# Designing a minibinder against bacterial thioredoxin

Target, bacterial thioredoxin: MATIDVTDSTFEATVLKSDKPVLVDFWADWCGPCKQLSPVVEELSDKYEGQMVFAKIDTNANTATPMNYQVMALPTLLVFKDGQVVNQITGATTKAKLVQAIEGSL

Starting binder, 94 residues: DNYNYFLEGLDPVKAAREQLESIVRMARMLFGAAKSIEDVKKLYEKMFKGMKEEAEMFKKKAKSEKEKKEIEEILKKALKALEKVFEEAIRKKQ

Modelled complex:
């Protein structure tokens, strides 16, 4: 399953009320590292299909959610479980660290 | 052990530039969205401190004194940019 685009208005229903863990990719088109991370996140969305929802939110168009979760730098990945943040990765990261965060949140 | 789109052997100068620029761009958006001058001030103080901490982390990974100086210059420029964005945001909310 590919990633799902969420907005400030759909965030609660898609992320907070999900019955599965949700990884949220905070991005913007000016963020070079975000663009480089995107194919890794897409690959992992296929690997964990059915176990975790993978969402992405454009911070240019959606400012309330980054504010609410104090997302101050990009890229930022937050993992939600039962409506709560259980993991966070900000800035440069590795596929191994992403996998570890995903596995620890399943 | 650091896989990333960045690689083994992360370039600390490039990483510092990208990270600190990211913070300034996020600050512009978040200050604009903040509901009060007090919230803007809280965000500014946190981001200012965070930039300095990030720069120190990147300097520890620098391979030469030249790279450390480059990261320090990037930090100075980013802090000035952050202050400018902060002042503009305060002015707009008064």
């Amino acid at each position: 399953m590919a990633t799902i685009d969420v907005t400030d208005s759909t965030f609660e229903a898609t992320v907070l009320k999900s019955d599965k863990p949700v990884l949220v990719d905070f991005w913007a088109d000016w963020c070079g590292p975000c663009k480089q991370l995107s194919p890794v996140v897409e690959e992992l969305s296929d690997k964990y299909e059915g176990q975790m929802v993978f969402a992405k939110i454009d911070t240019n168009a959606n400012t309330a959610t980054p504010m609410n979760y104090q997302v101050m730098a990009l890229p930022t990945l937050l993992v939600f479980k039962d409506g709560q943040v259980v993991n966070q990765i900000t800035g440069a990261t590795t596929k191994a660290k992403l996998v570890q965060a995903i596995e620890g949140s399943l | 052990d650091n896989y990333n789109y960045f690689l083994e052997g992360l370039d600390p100068v490039k990483a510092a530039r990208e990270q600190l620029e990211s913070i300034v761009r996020m600050a512009r958006m978040l200050f604009g969205a903040a509901k009060s001058i007090e919230d803007v001030k809280k965000l500014y103080e946190k981001m200012f401190k965070g930039m300095k901490e990030e720069a120190e982390m990147f300097k520890k990974k620098a391979k030469s004194e030249k790279e450390k100086k480059e990261i320090e210059e990037i930090l100075k420029k980013a802090l000035k940019a952050l202050e400018k964005v902060f002042e503009e945001a305060i002015r707009k909310k008064q």

The site runs from the target's exposed Trp30, across loop residues Val71 to Leu74, to a helical patch containing Thr63, Pro66 and Met67. Binder helix 1 supplies most of the starting contacts, helped by helix 2 and an N-terminal loop. All structures and binding effects here are computed and would need testing by experiment.

Each step edits the parent sequence, meaning the best binder so far. Edited positions always belong to the binder.

## Step 1: Phe6Leu + Met26Leu + Met29Leu

With these edits, modelled binding holds about steady. In helix 1, Leu26 keeps the target's Met72, Ala73 and Leu74 but loses Trp30 and Val71, while Leu29 trades the target's Thr59 and Thr63 for Asn60. Loop residue 6 moves from the target's Pro33 and Ala92 to Gln36. All three positions stay hydrophobic, which may explain the tolerance. The parent stays.

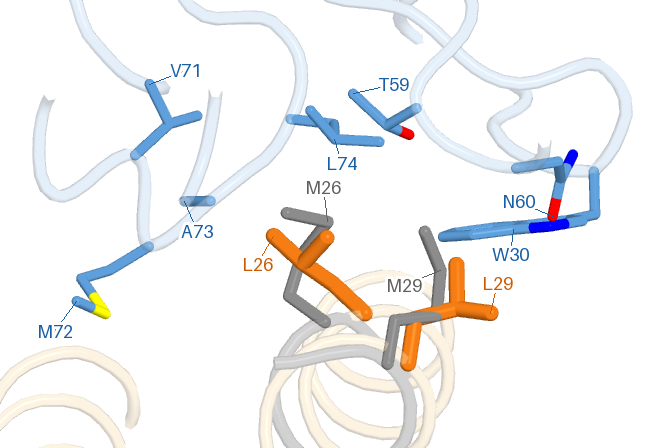
Met26Leu and Met29Leu near the target's Trp30, Asn60 and Met72, with old side chains gray, new ones orange and target residues blue. Throughout, dashed lines are the polar contacts of just the one model drawn; the description keeps to bonds found in a majority of the models.

## Step 2: Met29Leu + Lys61Tyr

Incorporating this pair is predicted to boost affinity. Leu29 only grazes the target's Thr59 and Asn60, where methionine rested against Thr59 and Thr63. Position 61, in helix 2, has no lasting target contact before or after. The contacts do not explain the gain, and neither edit can be credited alone. Both carry forward.

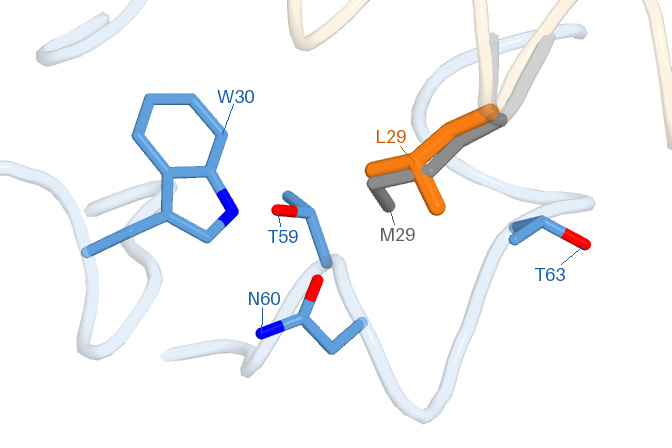
Met29Leu beside the target's Thr59, Asn60 and Thr63.

## Step 3: Phe6Asn + Gln19Ser + Arg25Phe

This combination likely disfavors complex formation strongly, and the variant cannot be placed reliably on the target. In the parent, Phe6 touches the target's Lys97, Gln19 in helix 1 hydrogen-bonds to the target's Gly91 backbone, and Arg25 lies against the target's Trp30. Serine may be too short for that bond, though any of the edits could be responsible.

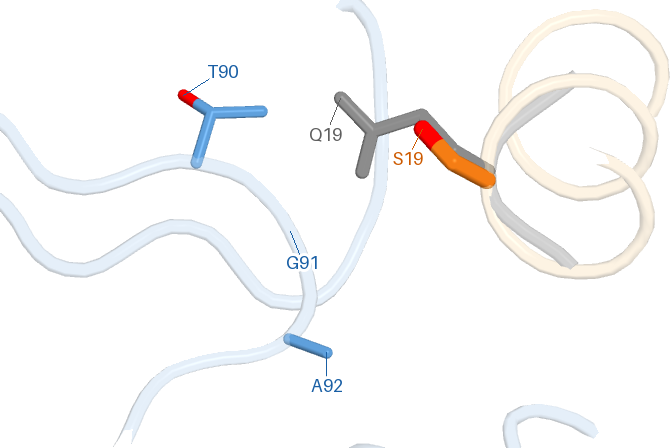
Gln19Ser near the target's Thr90, Gly91 and Ala92, with the variant laid onto the parent's pose.

## Step 4: Phe6Tyr + Leu29Asn + Met47Leu

Versus the parent sequence, this variant is probably a much weaker binder. Tyr6 still meets the target's Lys97, and Leu47 in helix 2 still meets the target's Met72. Asn29 even gains hydrogen bonds to the target's Asn60 and Thr59 backbone. Polar groups must shed water to form such bonds, so these may not repay the loss of leucine.

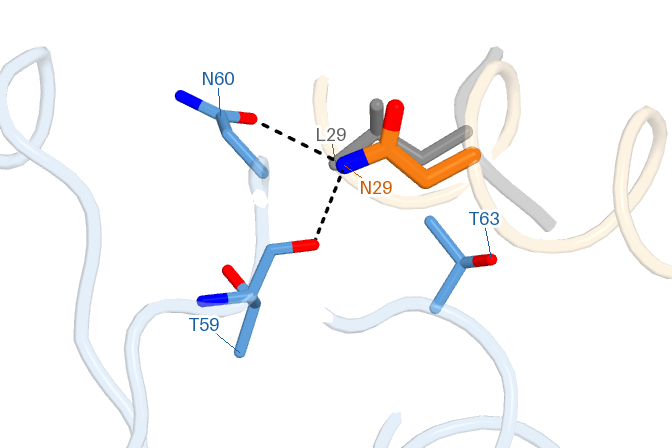
Leu29Asn beside the target's Thr59, Asn60 and Thr63.

## Step 5: Asn2Glu + Ala34Gly

When this pair is tried, modelled binding drops. Glu2 loses asparagine's faint contact with the target's Asn87 and Gln88, while Gly34 brushes the target's Met67 as alanine did. Such small changes explain little, although glycine might loosen the loop after helix 1.

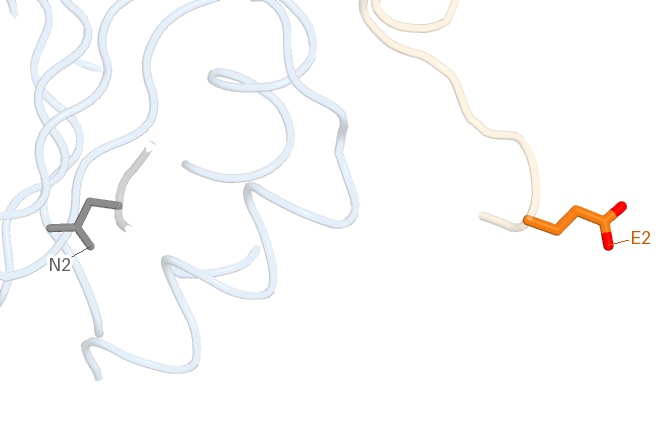
Asn2Glu, with the parent laid onto the new pose and no target residue near enough to draw.

## Step 6: Tyr3Arg + Gln19Thr + Leu43Pro

Incorporating these edits is expected to reduce affinity sharply, and no dependable binding geometry emerges. The variant gives up Tyr3, which skims the target's Gln88 and Thr90, along with the hydrogen-bonding Gln19. It also replaces Leu43, which rests on the target's Met67. Proline lacks a backbone NH and could disrupt helix 2.

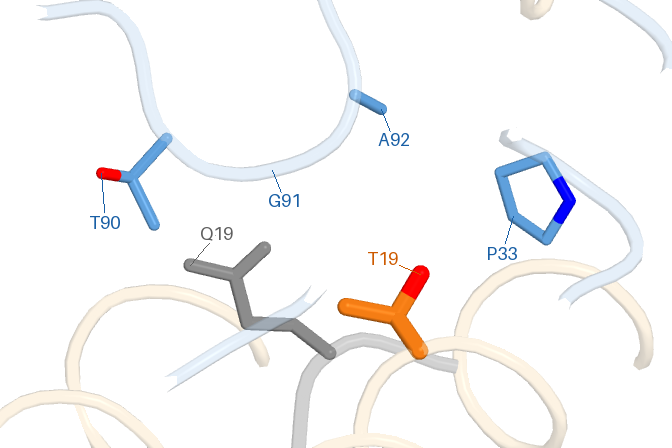
Gln19Thr near the target's Pro33, Thr90, Gly91 and Ala92.

## Step 7: Asn2Met + Ala33Leu

This pair likely disfavors complex formation strongly, leaving the binder's placement uncertain. In the parent, Asn2 is peripheral, whereas Ala33 in helix 1 sits against the target's Thr63. Leucine may be too bulky for a space that suits a methyl group.

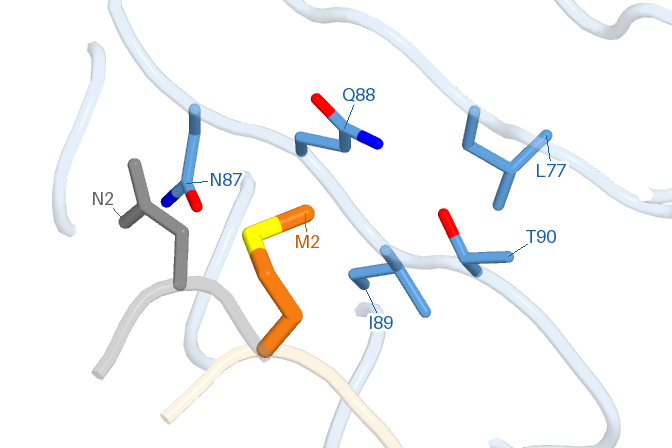
Asn2Met near the target's Asn87, Gln88 and Thr90, with the variant laid onto the parent's pose.

## Step 8: Arg25Asn + Leu30Met

Against the parent sequence, this variant is probably the weaker binder. Asn25 still touches the target's Trp30, and Met30 in helix 1 adds the target's Met72 to Pro66 and Met67. However, the binder shifts, separating its Ser22 from the target's Leu74 and its Lys46 from Met72. Gains at one position may thus be paid for elsewhere.

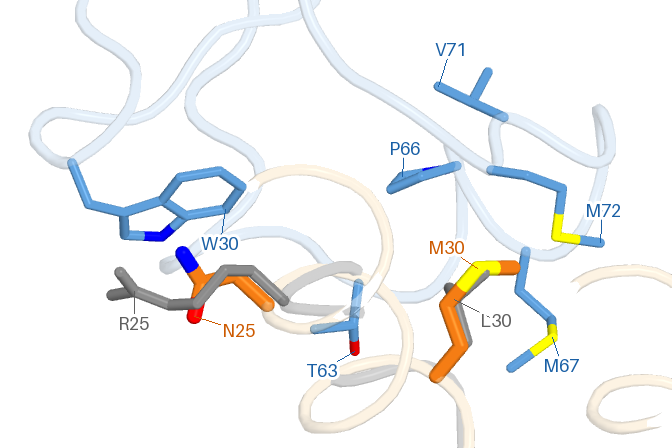
Leu30Met and Arg25Asn near the target's Trp30, Pro66, Met67 and Met72.

## Step 9: Leu30Phe + Leu43Met

With these edits, modelled binding drops steeply. Phe30 keeps the target's Pro66 and Met67, and Met43 keeps Met67, but the binder's Ser22 no longer nestles against the target's Trp30 and Leu74. The larger ring may prevent helix 1 from seating closely.

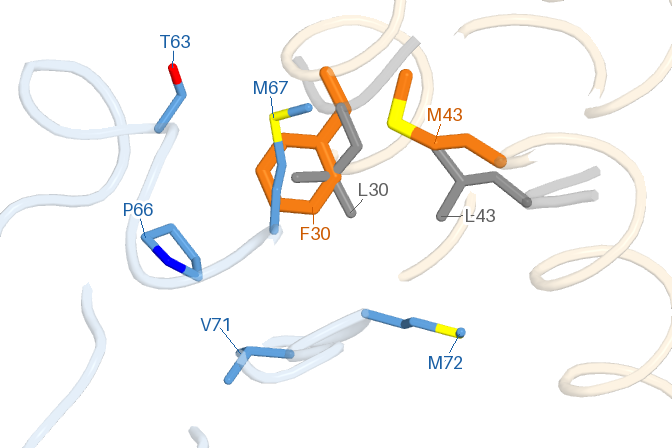
Leu30Phe and Leu43Met around the target's Pro66, Met67 and Met72.

## Step 10: Phe6Leu + Leu29Ser

Incorporating this pair is predicted to reduce affinity greatly. Leu6 leaves the target's Lys97 and only skims Thr93 and Thr94, while Ser29 grazes the target's Thr59 and Thr63. The binder also loses Leu43's contact with the target's Met67 and Lys46's hydrogen bond to the target's Gln70. Phe6Leu was tolerated in step 1, so suspicion falls on the small, polar serine.

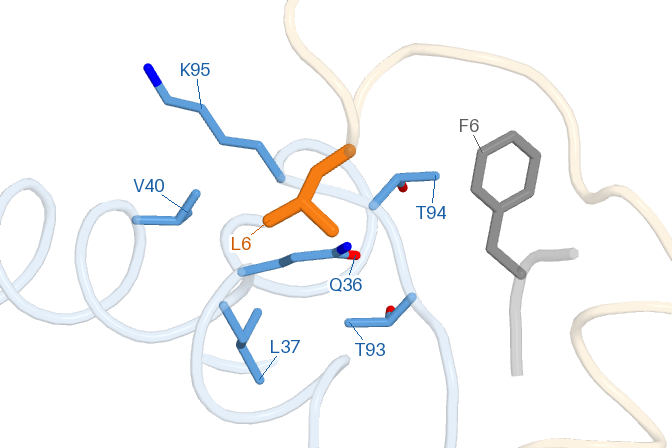
Phe6Leu near the target's Thr93 and Thr94, with the parent laid onto the new pose.

## Step 11: Glu18Gln + Met26Val + Lys46Val

This combination likely disfavors complex formation. Gln18 in helix 1 loosens its contact with the target's Pro33, and the shorter Val26 no longer reaches the target's Thr59. Val46 in helix 2 still touches the target's Met72, but its side chain cannot hydrogen-bond to Gln70. Valine also suits helices poorly, which may add to the cost.

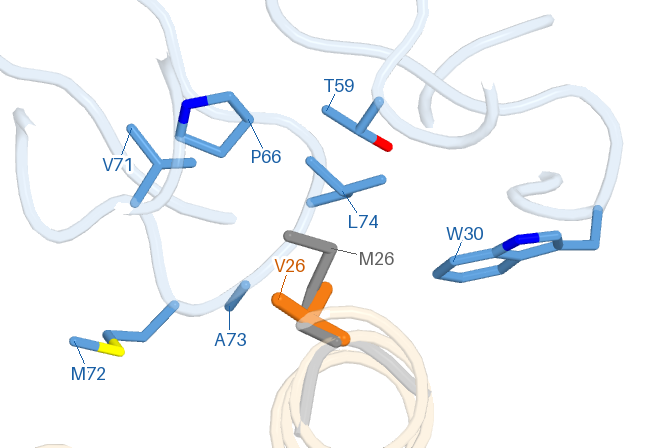
Met26Val among the target's Trp30, Thr59, Met72, Ala73 and Leu74.

## Step 12: Phe6Tyr + Glu18Trp + Leu30Ile

Versus the parent sequence, this variant is probably a far weaker binder. In a shifted pose, Tyr6 moves to the target's Pro33 and Ala92, and Trp18 touches Pro33 and Gln36. Ile30 exchanges the target's Pro66 and Met67 for Met72, and the binder's Leu43 also loses Met67. The new aromatic contacts apparently cannot make up for leaving this hydrophobic patch.

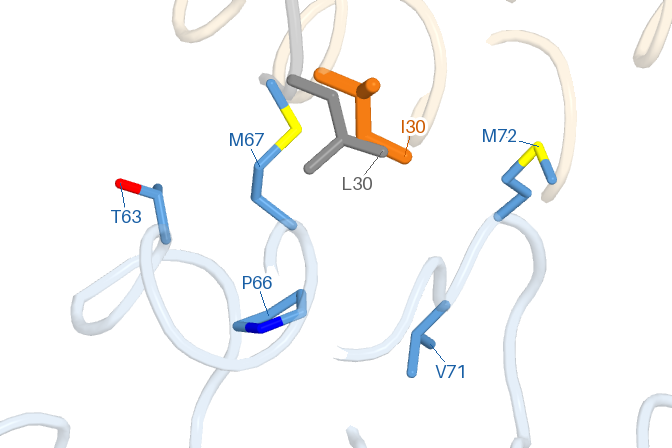
Leu30Ile near the target's Pro66, Met67 and Met72.

## Step 13: Met26Leu + Asp39Met + Glu54Phe

When these edits are tried, modelled binding rises substantially. Two acidic residues of helix 2, neither in lasting contact with the target, become hydrophobic partners: Met39 reaches the target's Met67, and Phe54 covers the target's Met72, Ala73, Thr90 and Gly91. Leu26 gives up the target's Trp30 and Thr59 but now spans Val71 to Leu74.

The binder repositions, and its Gln19 takes over from Ser22 in hydrogen-bonding to the target's Leu74 backbone. Burying more nonpolar surface plausibly drives the gain, though no edit is tested alone. All three carry forward.

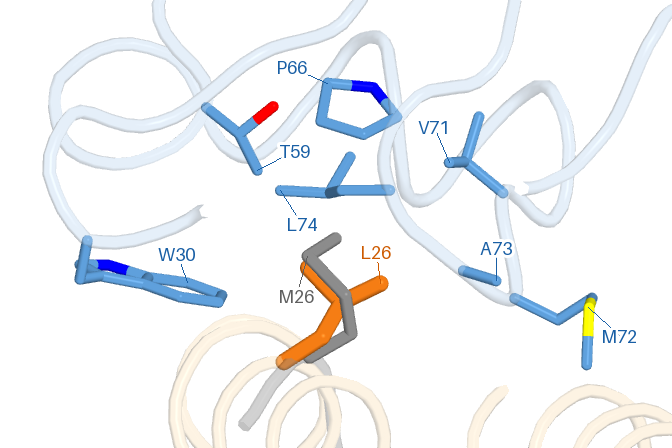
Met26Leu beside the target's Trp30 and Val71 to Leu74.

## Step 14: Leu29Phe + Lys42Glu

Incorporating this pair is expected to reduce affinity markedly. Phe29 adds the target's Asn60 to Thr59 and Thr63, but the binder's neighboring Leu30 loses Thr63 and Pro66, perhaps through crowding. In helix 2, Glu42 only brushes the target's Gln70, against which the longer lysine lay.

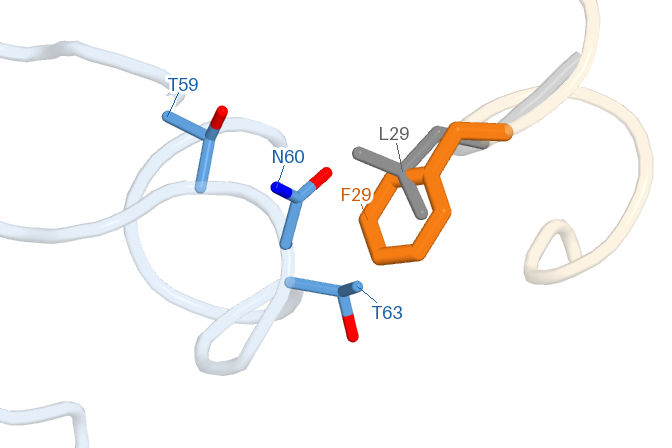
Leu29Phe beside the target's Thr59, Asn60 and Thr63.

## Step 15: Arg25Lys + Phe54Glu

This pair likely disfavors complex formation strongly. Lys25 retains the target's Trp30, but Glu54 loses the target's Met72 and Ala73 and merely skims Thr90 and Gly91. The binder's Leu26 and Leu30 also shed contacts. A carboxylate is costly to bury, so the loss of phenylalanine seems the likelier cause.

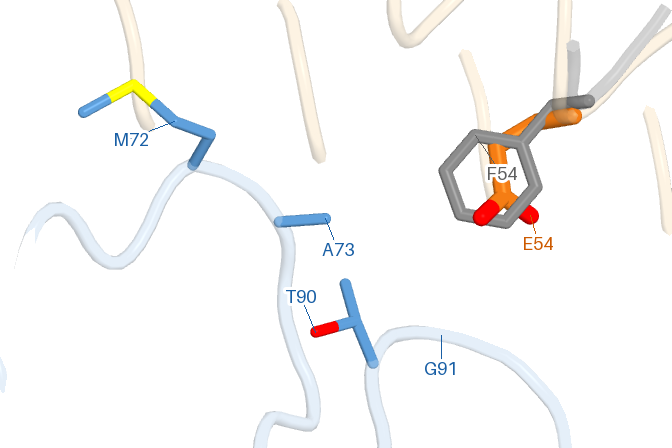
Phe54Glu near the target's Met72, Ala73, Thr90 and Gly91.

## Step 16: Lys42Glu + Phe54Asn

Against the parent sequence, this variant is probably much the weaker binder. Glu42 again only grazes the target's Gln70, and Asn54 keeps no stable hold on the target. The binder's Leu29 also leaves the target's Thr59 and Thr63. An uncharged polar residue seems no substitute for the ring, although Lys42Glu, shared with step 14, may contribute.

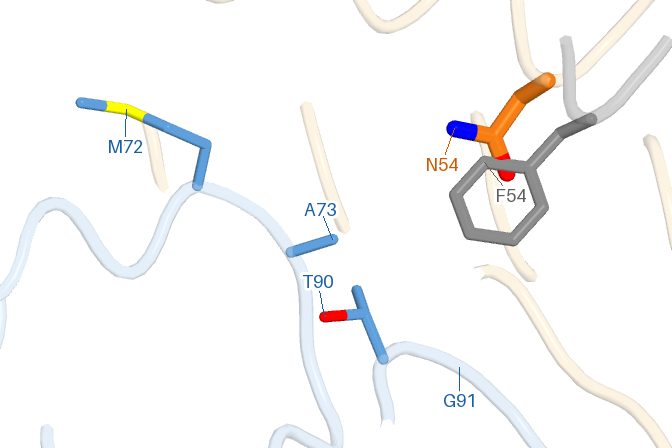
Phe54Asn near the target's Met72, Ala73, Thr90 and Gly91.

## What the predictions favor

The best design comes from step 13 and carries Met26Leu + Met29Leu + Asp39Met + Glu54Phe + Lys61Tyr. Its interface is modelled with confidence, and its predicted binding far exceeds that of the start.

Final binder: DNYNYFLEGLDPVKAAREQLESIVRLARLLFGAAKSIEMVKKLYEKMFKGMKEFAEMFKKYAKSEKEKKEIEEILKKALKALEKVFEEAIRKKQ

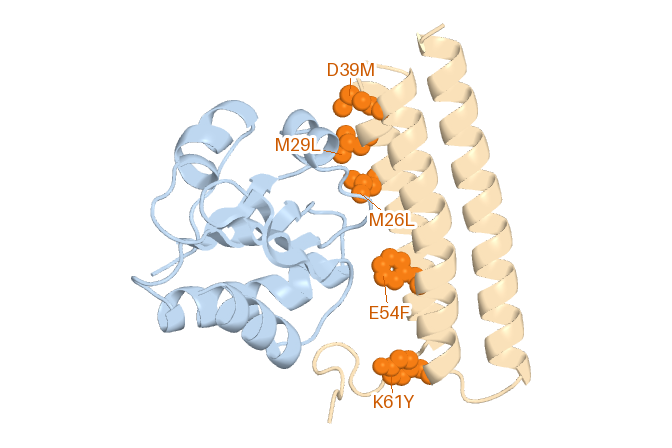
The final complex, with the target pale blue, the binder pale orange and side chains that differ from the start as orange spheres.

The predictions favor hydrophobic cover of the target's Val71 to Leu74 from both helices, through Leu26, Leu43, Met47 and an aromatic Phe54 that extends to Thr90 and Gly91. On the target's helical patch, they favor medium-sized aliphatic residues at binder positions 29 and 30, a small Ala33, and Met39 against Met67. Long polar side chains suit the edges: Gln19 for the target's Leu74 backbone, Arg25 for Trp30, and Lys42 and Lys46 for Gln70.

Because edits always come in groups, the warnings are inferences. The predictions argue against polar residues at binder positions 29 and 54, extra bulk at 29, 30 and 33, shortening Gln19, an acid at 42, and proline within helix 2.